# A nanobody against a lipocalin-like protein

A tyrosine on a target loop sits among the nanobody's framework and CDR3 side chains, with a proline beside it and acidic residues nearby. The target is a lipocalin-like domain-containing protein from Prolixibacteraceae. All structures and binding changes here are computational predictions, not observations.

Target: MKKLLVFIFMIALLPMTGNSAELTSEKQLVGEWNFNVPSAPYGYEKGTLTIAEKEKKLTGEVKFADGYKIQLKDVSFADGVFKCGLYVDYEYVNLKAKIQDQKMTGTVTSSEGSMELSATRVKAKE

Starting nanobody: DVQLQESGGGLVQAGGSLRLSCAASGSILSFSIVGWWRQAPGKEREFVARIVGQVATYLADSVKGRFTISIDSAENTLALQMNRLKPEDTAVYYCFAYRGRNYWGQGTQVTVSS

Here is the predicted structure of the unmutated complex.
Amino acid sequence: MKKLLVFIFMIALLPMTGNSAELTSEKQLVGEWNFNVPSAPYGYEKGTLTIAEKEKKLTGEVKFADGYKIQLKDVSFADGVFKCGLYVDYEYVNLKAKIQDQKMTGTVTSSEGSMELSATRVKAKE
Amino acid sequence: DVQLQESGGGLVQAGGSLRLSCAASGSILSFSIVGWWRQAPGKEREFVARIVGQVATYLADSVKGRFTISIDSAENTLALQMNRLKPEDTAVYYCFAYRGRNYWGQGTQVTVSS
Repeated sequence: MKKLLVFIFMIALLPMTGNSAELTSEKQLVGEWNFNVPSAPYGYEKGTLTIAEKEKKLTGEVKFADGYKIQLKDVSFADGVFKCGLYVDYEYVNLKAKIQDQKMTGTVTSSEGSMELSATRVKAKE
Repeated sequence: DVQLQESGGGLVQAGGSLRLSCAASGSILSFSIVGWWRQAPGKEREFVARIVGQVATYLADSVKGRFTISIDSAENTLALQMNRLKPEDTAVYYCFAYRGRNYWGQGTQVTVSS
């Protein structure tokens, strides 16, 4: 009984107010990014990654250099870490990246292994 | 040690046909992507056709209805059938394969005269 009460209080006392990630961290992610994946198949190495917030949900798309567009799935951002999935052709790949300043660094993971990803924020036009 | 070798290029009149072939030193089925790209002088290399996972076929809009890509697993080759050729199809055509990295053939010249 004491263990259950402590567990309930610990859950209730988890820092709801100390978690600034939702309010400020979404601004770190939302926008347009130029990405580079040097080890990707030719034609998939570069493009733009666009992240938006709609109705408090993160959404996004990847556009490759030839104009091929893919919608992101399961977009999340917490503690400076961006995660999502997407189907590239028939293959589902997972993206995990850390955002610091105006740069994103991370990995794209497929059935053939992990590839390095980097991205830089595109300056928005006013 | 992956080697890709194209054949079947040449000079052809507009409206004609050519069949390109690409031989691989290893099994063609071992690659997750195989395909064809082309490059005209002064232009970037552009996508023509690919097969993904040995089943999914993609063609550039500019060649749909005219070009066909196929794998002949018995001959261990990748083929590109090019019909109704136009002067705009003039380029060096490269065989392409992917297995953790990109592999390219040497290229074969296709020249389409009016």

Numbering is sequential along each chain, with no antibody scheme applied. That tyrosine is target Y42, initially contacted by binder W37, R45, F96, N102 and W104. Every mutation is in the binder, and each variant is made from and compared with the reference, the best design so far.

## Around target Y42 and D89

The first variant pairs V52F in CDR2 with N102H in CDR3. V52 rests against target D89 and Y90, while N102 touches target Y42 and hydrogen-bonds to its backbone. Predicted verdict: impaired binder. No reliable pose emerges. Either ring may crowd its site, but their effects cannot be separated.

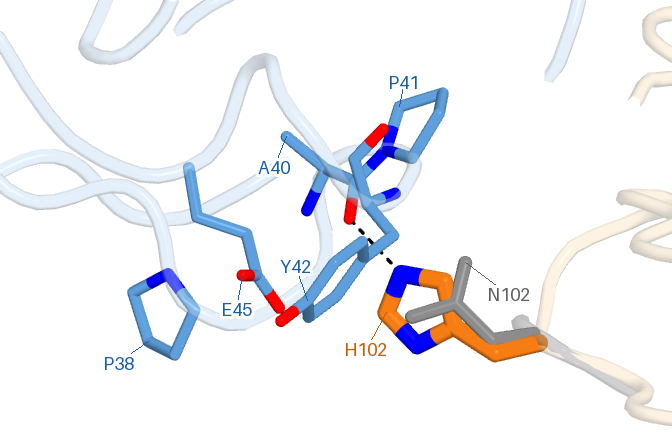
N102H near target P41, Y42 and E45, with the old side chain gray, the new one orange and target residues blue. The close-ups each come from a single predicted structure, whose polar contacts are dashed; the text counts only contacts that most of the models share.

Y98 in CDR3 lies against target A40 and P41 and hydrogen-bonds to the S39 backbone. Introduce Y98W and the model gives an improvement in binding. Tryptophan keeps the A40 and P41 contacts without the hydrogen bond, so its broader ring probably covers this nonpolar patch better. This variant becomes the reference.

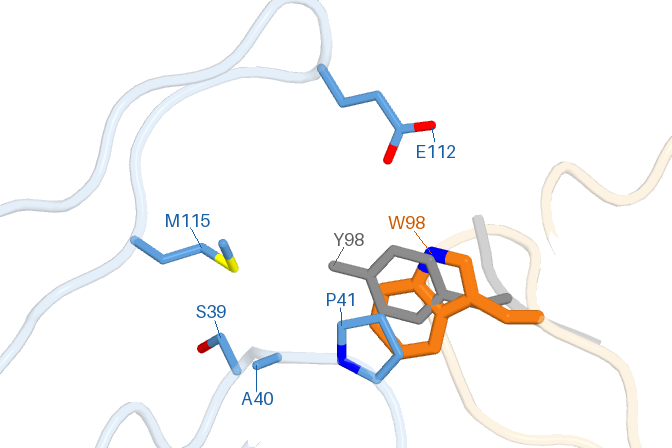
Y98W beside target S39, A40 and P41.

Y58W alters a CDR2 contact with target D89, and N102D alters the backbone partner of target Y42. Together they render the binder less sticky in the model. W58 moves to target Y68, and the salt bridge from binder R50 to D89 disappears. D102 keeps its Y42 contacts but puts negative charge near target E45. Either the lost bridge or repulsion could contribute.

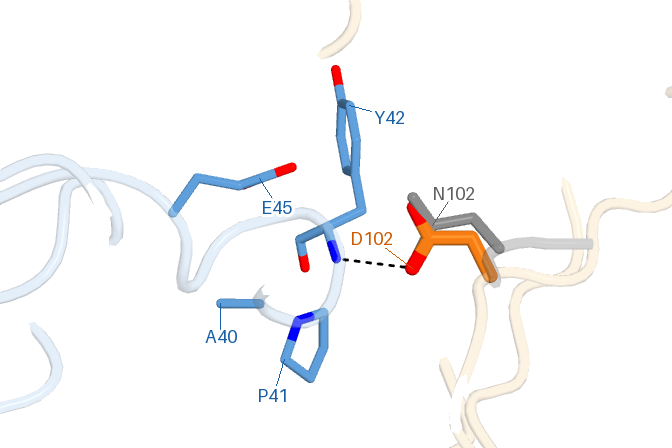
N102D beside target Y42 and E45.

F96V shrinks a CDR3 residue that presses against target Y42. Predicted verdict: severely impaired binder. The complex has no dependable pose. Valine probably cannot reach far enough to replace the ring, leaving a gap beside the tyrosine.

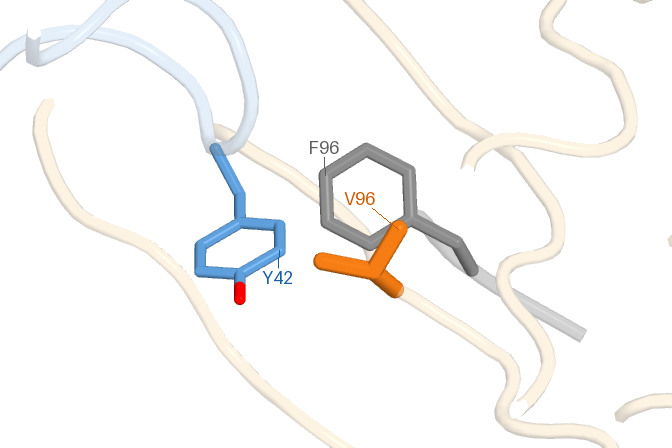
F96V beside target Y42.

Binder V52 and Y58 both touch target D89. Introduce V52K with Y58D and the result is a steep decline in predicted binding. The model finds no convincing arrangement. Aspartate may repel D89, and lysine may fit poorly where a compact valine sat.

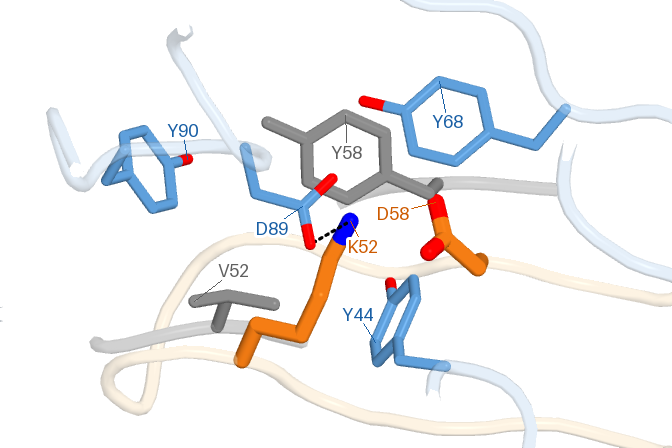
V52K and Y58D near target Y44, D89 and Y90.

## The acidic residues and the M115 strand

The next variant combines S32H, R50K and G100F. S32 in CDR1 hydrogen-bonds to target E112; R50 in CDR2 hydrogen-bonds to target Y44 and forms a salt bridge with D89; G100 in CDR3 has no stable contact. The trio renders the binder far stickier in the model and becomes the reference.

H32 hydrogen-bonds to target E91 and lies against both E91 and E112. K50 preserves arginine's interactions, and F100 covers target E112, G113 and M115. Binder R99 gains a salt bridge to E112, and W98 reaches target M115 and the S39 backbone, although binder W37, V52 and V55 each lose some contact. The added coverage plausibly explains the gain, but no single mutation can claim it.

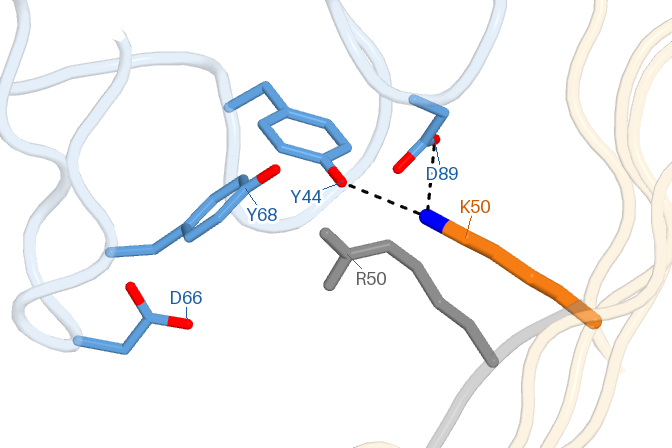
R50K near target Y44 and D89.

H32S and Y58H come next. H32 spans target E91 and E112, while Y58 touches target D89 and now hydrogen-bonds to the Y90 backbone. Predicted verdict: impaired binder. Serine bonds to E112 but leaves E91, H58 touches only Y90, and binder V52 and A56 lose Y90. Thinner coverage of this target loop may be responsible.

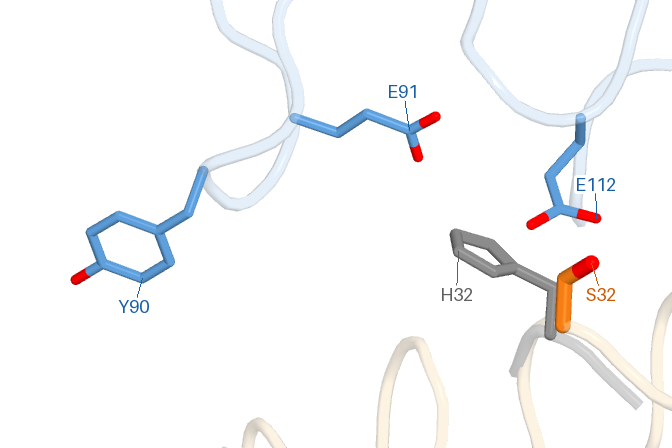
H32S near target E91 and E112.

In CDR3, R99 pairs with target E112, and N102 holds target Y42 while also hydrogen-bonding to E45. Introduce R99N with N102F and predicted binding falls sharply. No trustworthy pose remains. Asparagine cannot form the salt bridge and the phenylalanine side chain cannot hydrogen-bond, so either loss may matter.

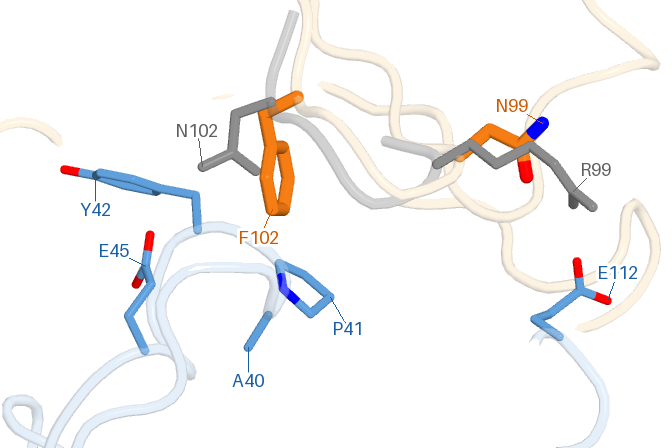
N102F and R99N, laid onto the earlier design's pose, near target Y42, E45 and E112.

G53A and F100W enlarge two residues: G53 in CDR2, which grazes target Y90, and F100, which covers target E112, G113 and M115. The pair renders the binder less sticky in the model. A53 settles against Y90 and W100 keeps phenylalanine's partners, so the contacts do not explain the decline.

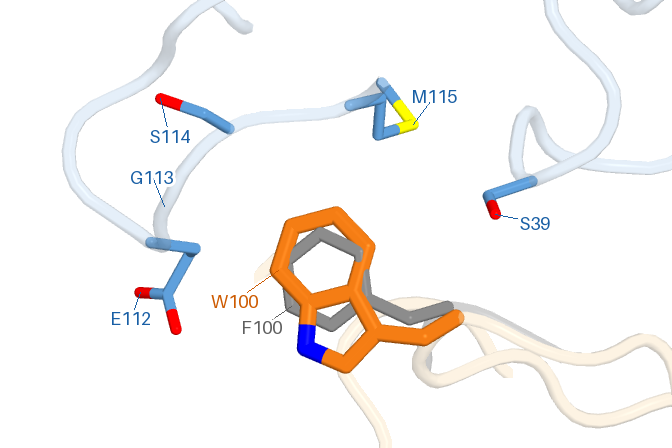
F100W beside target E112, G113 and M115.

## CDR2 and the P41 patch

This variant couples Y58I with N102D. Y58 contacts target D89 and the Y90 backbone; N102 hydrogen-bonds to target E45 and the Y42 backbone. Predicted verdict: improved binder, and the new reference. I58 fits against D89 and Y90, binder V52 shifts from Y90 to E91, and binder A56 leaves Y90. D102 retains Y42 but again sits near the like charge of E45. Since N102D appears in both a loss and a gain, the outcome may depend on position 58 or the changed background.

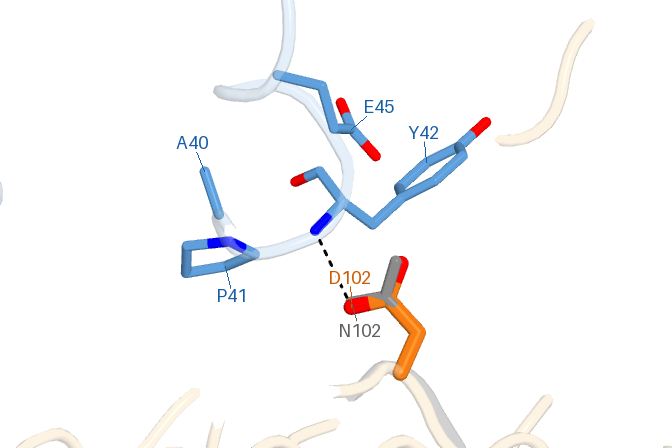
N102D near target P41, Y42 and E45.

Binder G53 now has no lasting target contact. Introduce G53K and the model gives a decline in binding. Lysine reaches target E91 and hydrogen-bonds to S111, yet these additions bring no benefit. Losing glycine's backbone freedom might cost more than they return.

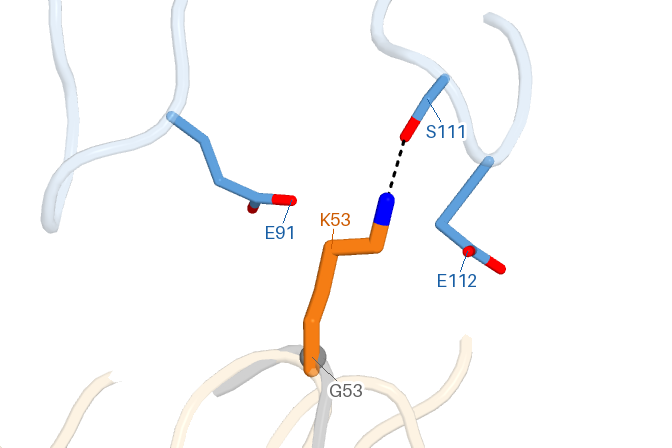
G53K near target E91, S111 and E112.

I33L changes a CDR1 residue resting on target P41. In the model it renders the binder less sticky. Leucine still touches P41, so the contacts offer no explanation; isoleucine's branching near the backbone may simply fit better.

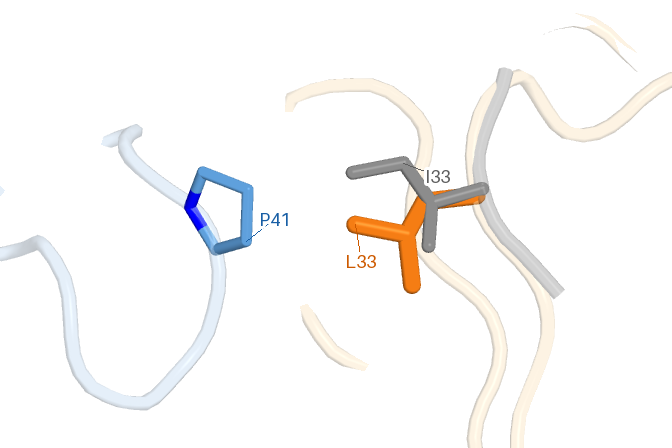
I33L beside target P41.

K50R and A56L both lie in CDR2, where K50 engages target Y44 and D89 and A56 only brushes target Y90. Predicted verdict: impaired binder. Arginine keeps lysine's interactions, while L56 gains Y90 and binder I58 loses it. The leucine may displace a useful neighbor, though an arginine effect cannot be excluded.

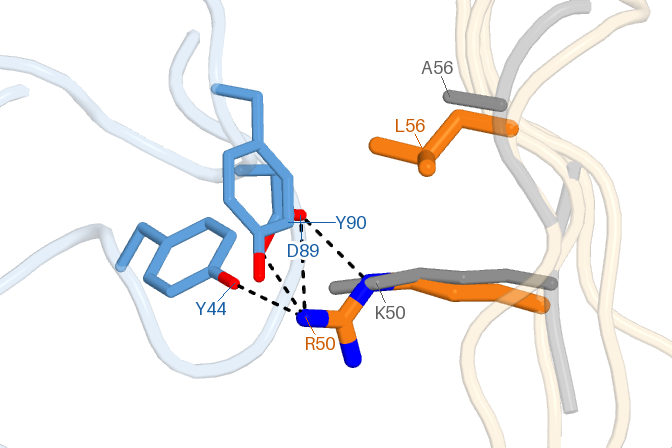
K50R and A56L near target Y44, D89 and Y90.

W98 spans target S39, A40, P41 and M115 and hydrogen-bonds to the S39 backbone. Introduce W98M and predicted binding drops steeply. The pose becomes unreliable. Methionine is nonpolar but lacks a flat ring and a hydrogen-bond donor, suggesting that hydrophobicity alone is insufficient here.

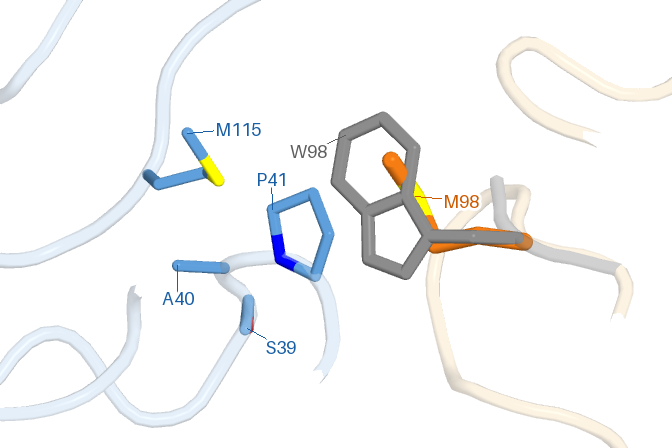
W98M, laid onto the earlier design's pose, near target S39, A40, P41 and M115.

G53K and Q54N change CDR2 neighbors that have no persistent target contact. Together they render the binder stickier in the model, and this becomes the reference. Neither new side chain engages the target steadily. Instead, binder V55 gains target Y90 and E91, binder A56 regains Y90, and binder V52 leaves E91. G53K alone was unfavorable on the same reference, so Q54N makes the difference in this pairing, perhaps by reshaping the loop. Its effect without K53 is unknown.

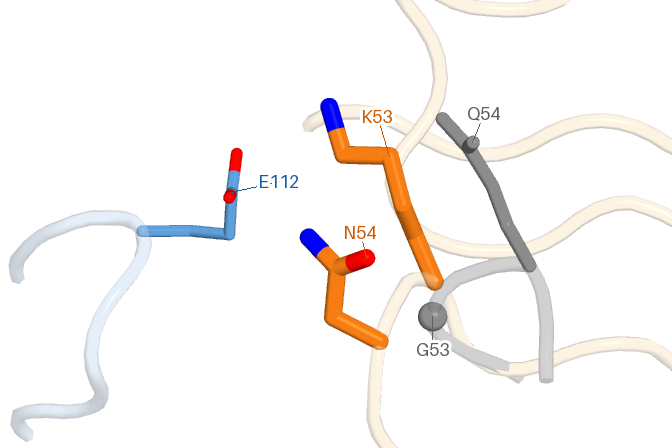
G53K and Q54N, with target E112 nearby.

## CDR3 and CDR1 at the strand edge

W98Y and F100L reduce the two rings that meet target M115. W98 also covers target S39 through P41, and F100 covers target E112 and G113. Predicted verdict: impaired binder. Y98 keeps the loop contacts and the S39 hydrogen bond, but L100 merely skims S39 and E112. Neither reaches M115, and binder H32 no longer lies against target E91. Reduced coverage is the likely cost.

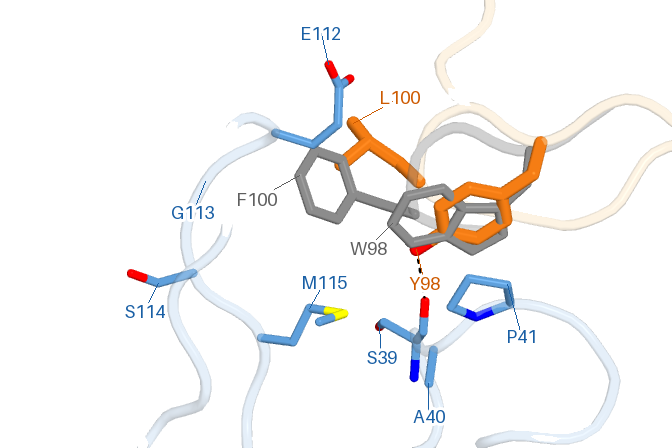
W98Y and F100L near target S39, P41, E112 and M115.

R101 in CDR3 makes only glancing contact with target S39. Introduce R101I and there is essentially no shift in predicted binding. Isoleucine finds no stable partner, consistent with a position peripheral to the interface. The reference keeps R101.

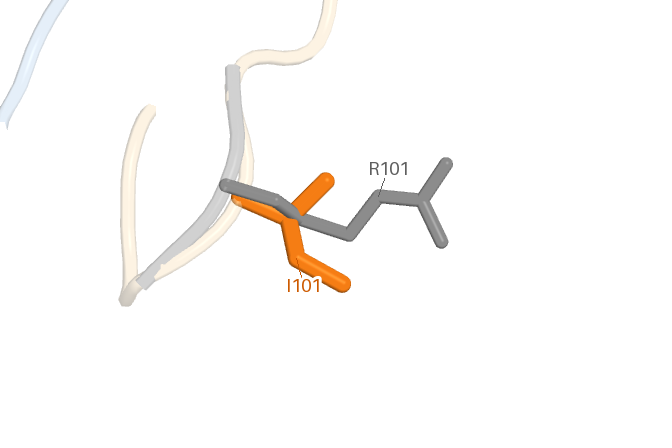
R101I, with no target residue close enough to be drawn.

H32R, K53Y and W98V are combined. H32 contacts target E91 and E112, K53 has no steady partner, and W98 links target S39, A40 and P41 with M115. The set renders the binder far less sticky in the model. No credible pose is found. Losing the tryptophan ring is a plausible cause, given W98M, but the other mutations may contribute.

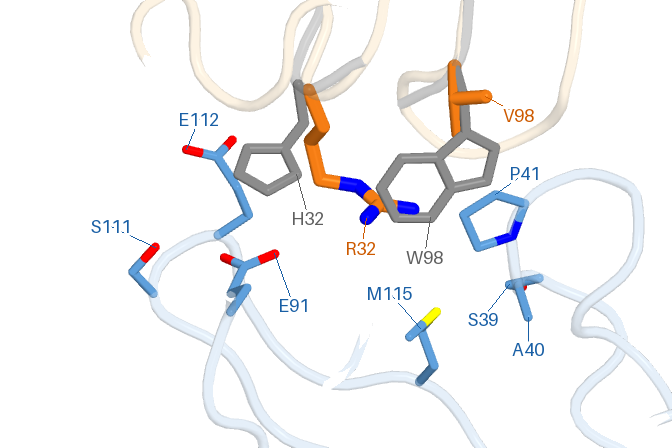
W98V and H32R, laid onto the earlier design's pose, near target P41, E91, E112 and M115.

## What this target wants

The best design carries S32H, R50K, G53K, Q54N, Y58I, Y98W, G100F and N102D. Its predicted binding is far better than the starting nanobody's, and its interface is modelled with confidence.

Final nanobody: DVQLQESGGGLVQAGGSLRLSCAASGSILSFHIVGWWRQAPGKEREFVAKIVKNVATILADSVKGRFTISIDSAENTLALQMNRLKPEDTAVYYCFAWRFRDYWGQGTQVTVSS

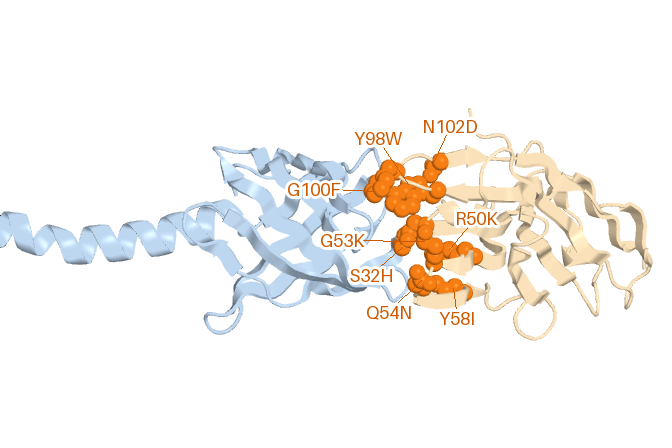
The final complex, with the target pale blue, the binder pale orange and side chains that differ from the start as orange spheres.

The predictions favor an aromatic core. Binder F96, with framework W37 and W104, surrounds target Y42, while binder W98 joins the P41 patch to target M115. Single mutations support phenylalanine at 96, tryptophan at 98 and isoleucine at 33. Binder F100 extends coverage over target E112, G113 and M115, though its evidence comes only from combined mutations.

Around that core, the favored designs place a positive side chain at binder position 50 for target D89 and Y44, histidine at 32 for target E91 and E112, and a small hydrogen-bonding residue at 102 for the target Y42 backbone. Modest nonpolar side chains at 55, 56 and 58 line target Y90, and K53 is favored only alongside N54.

The predictions argue most clearly against removing the rings at binder positions 96 and 98. Bulk at 52, 56 or 102, tryptophan or aspartate at 58, and loss of R99 also merit caution, although each appears only in combination. Extra contacts alone do not ensure better predicted binding.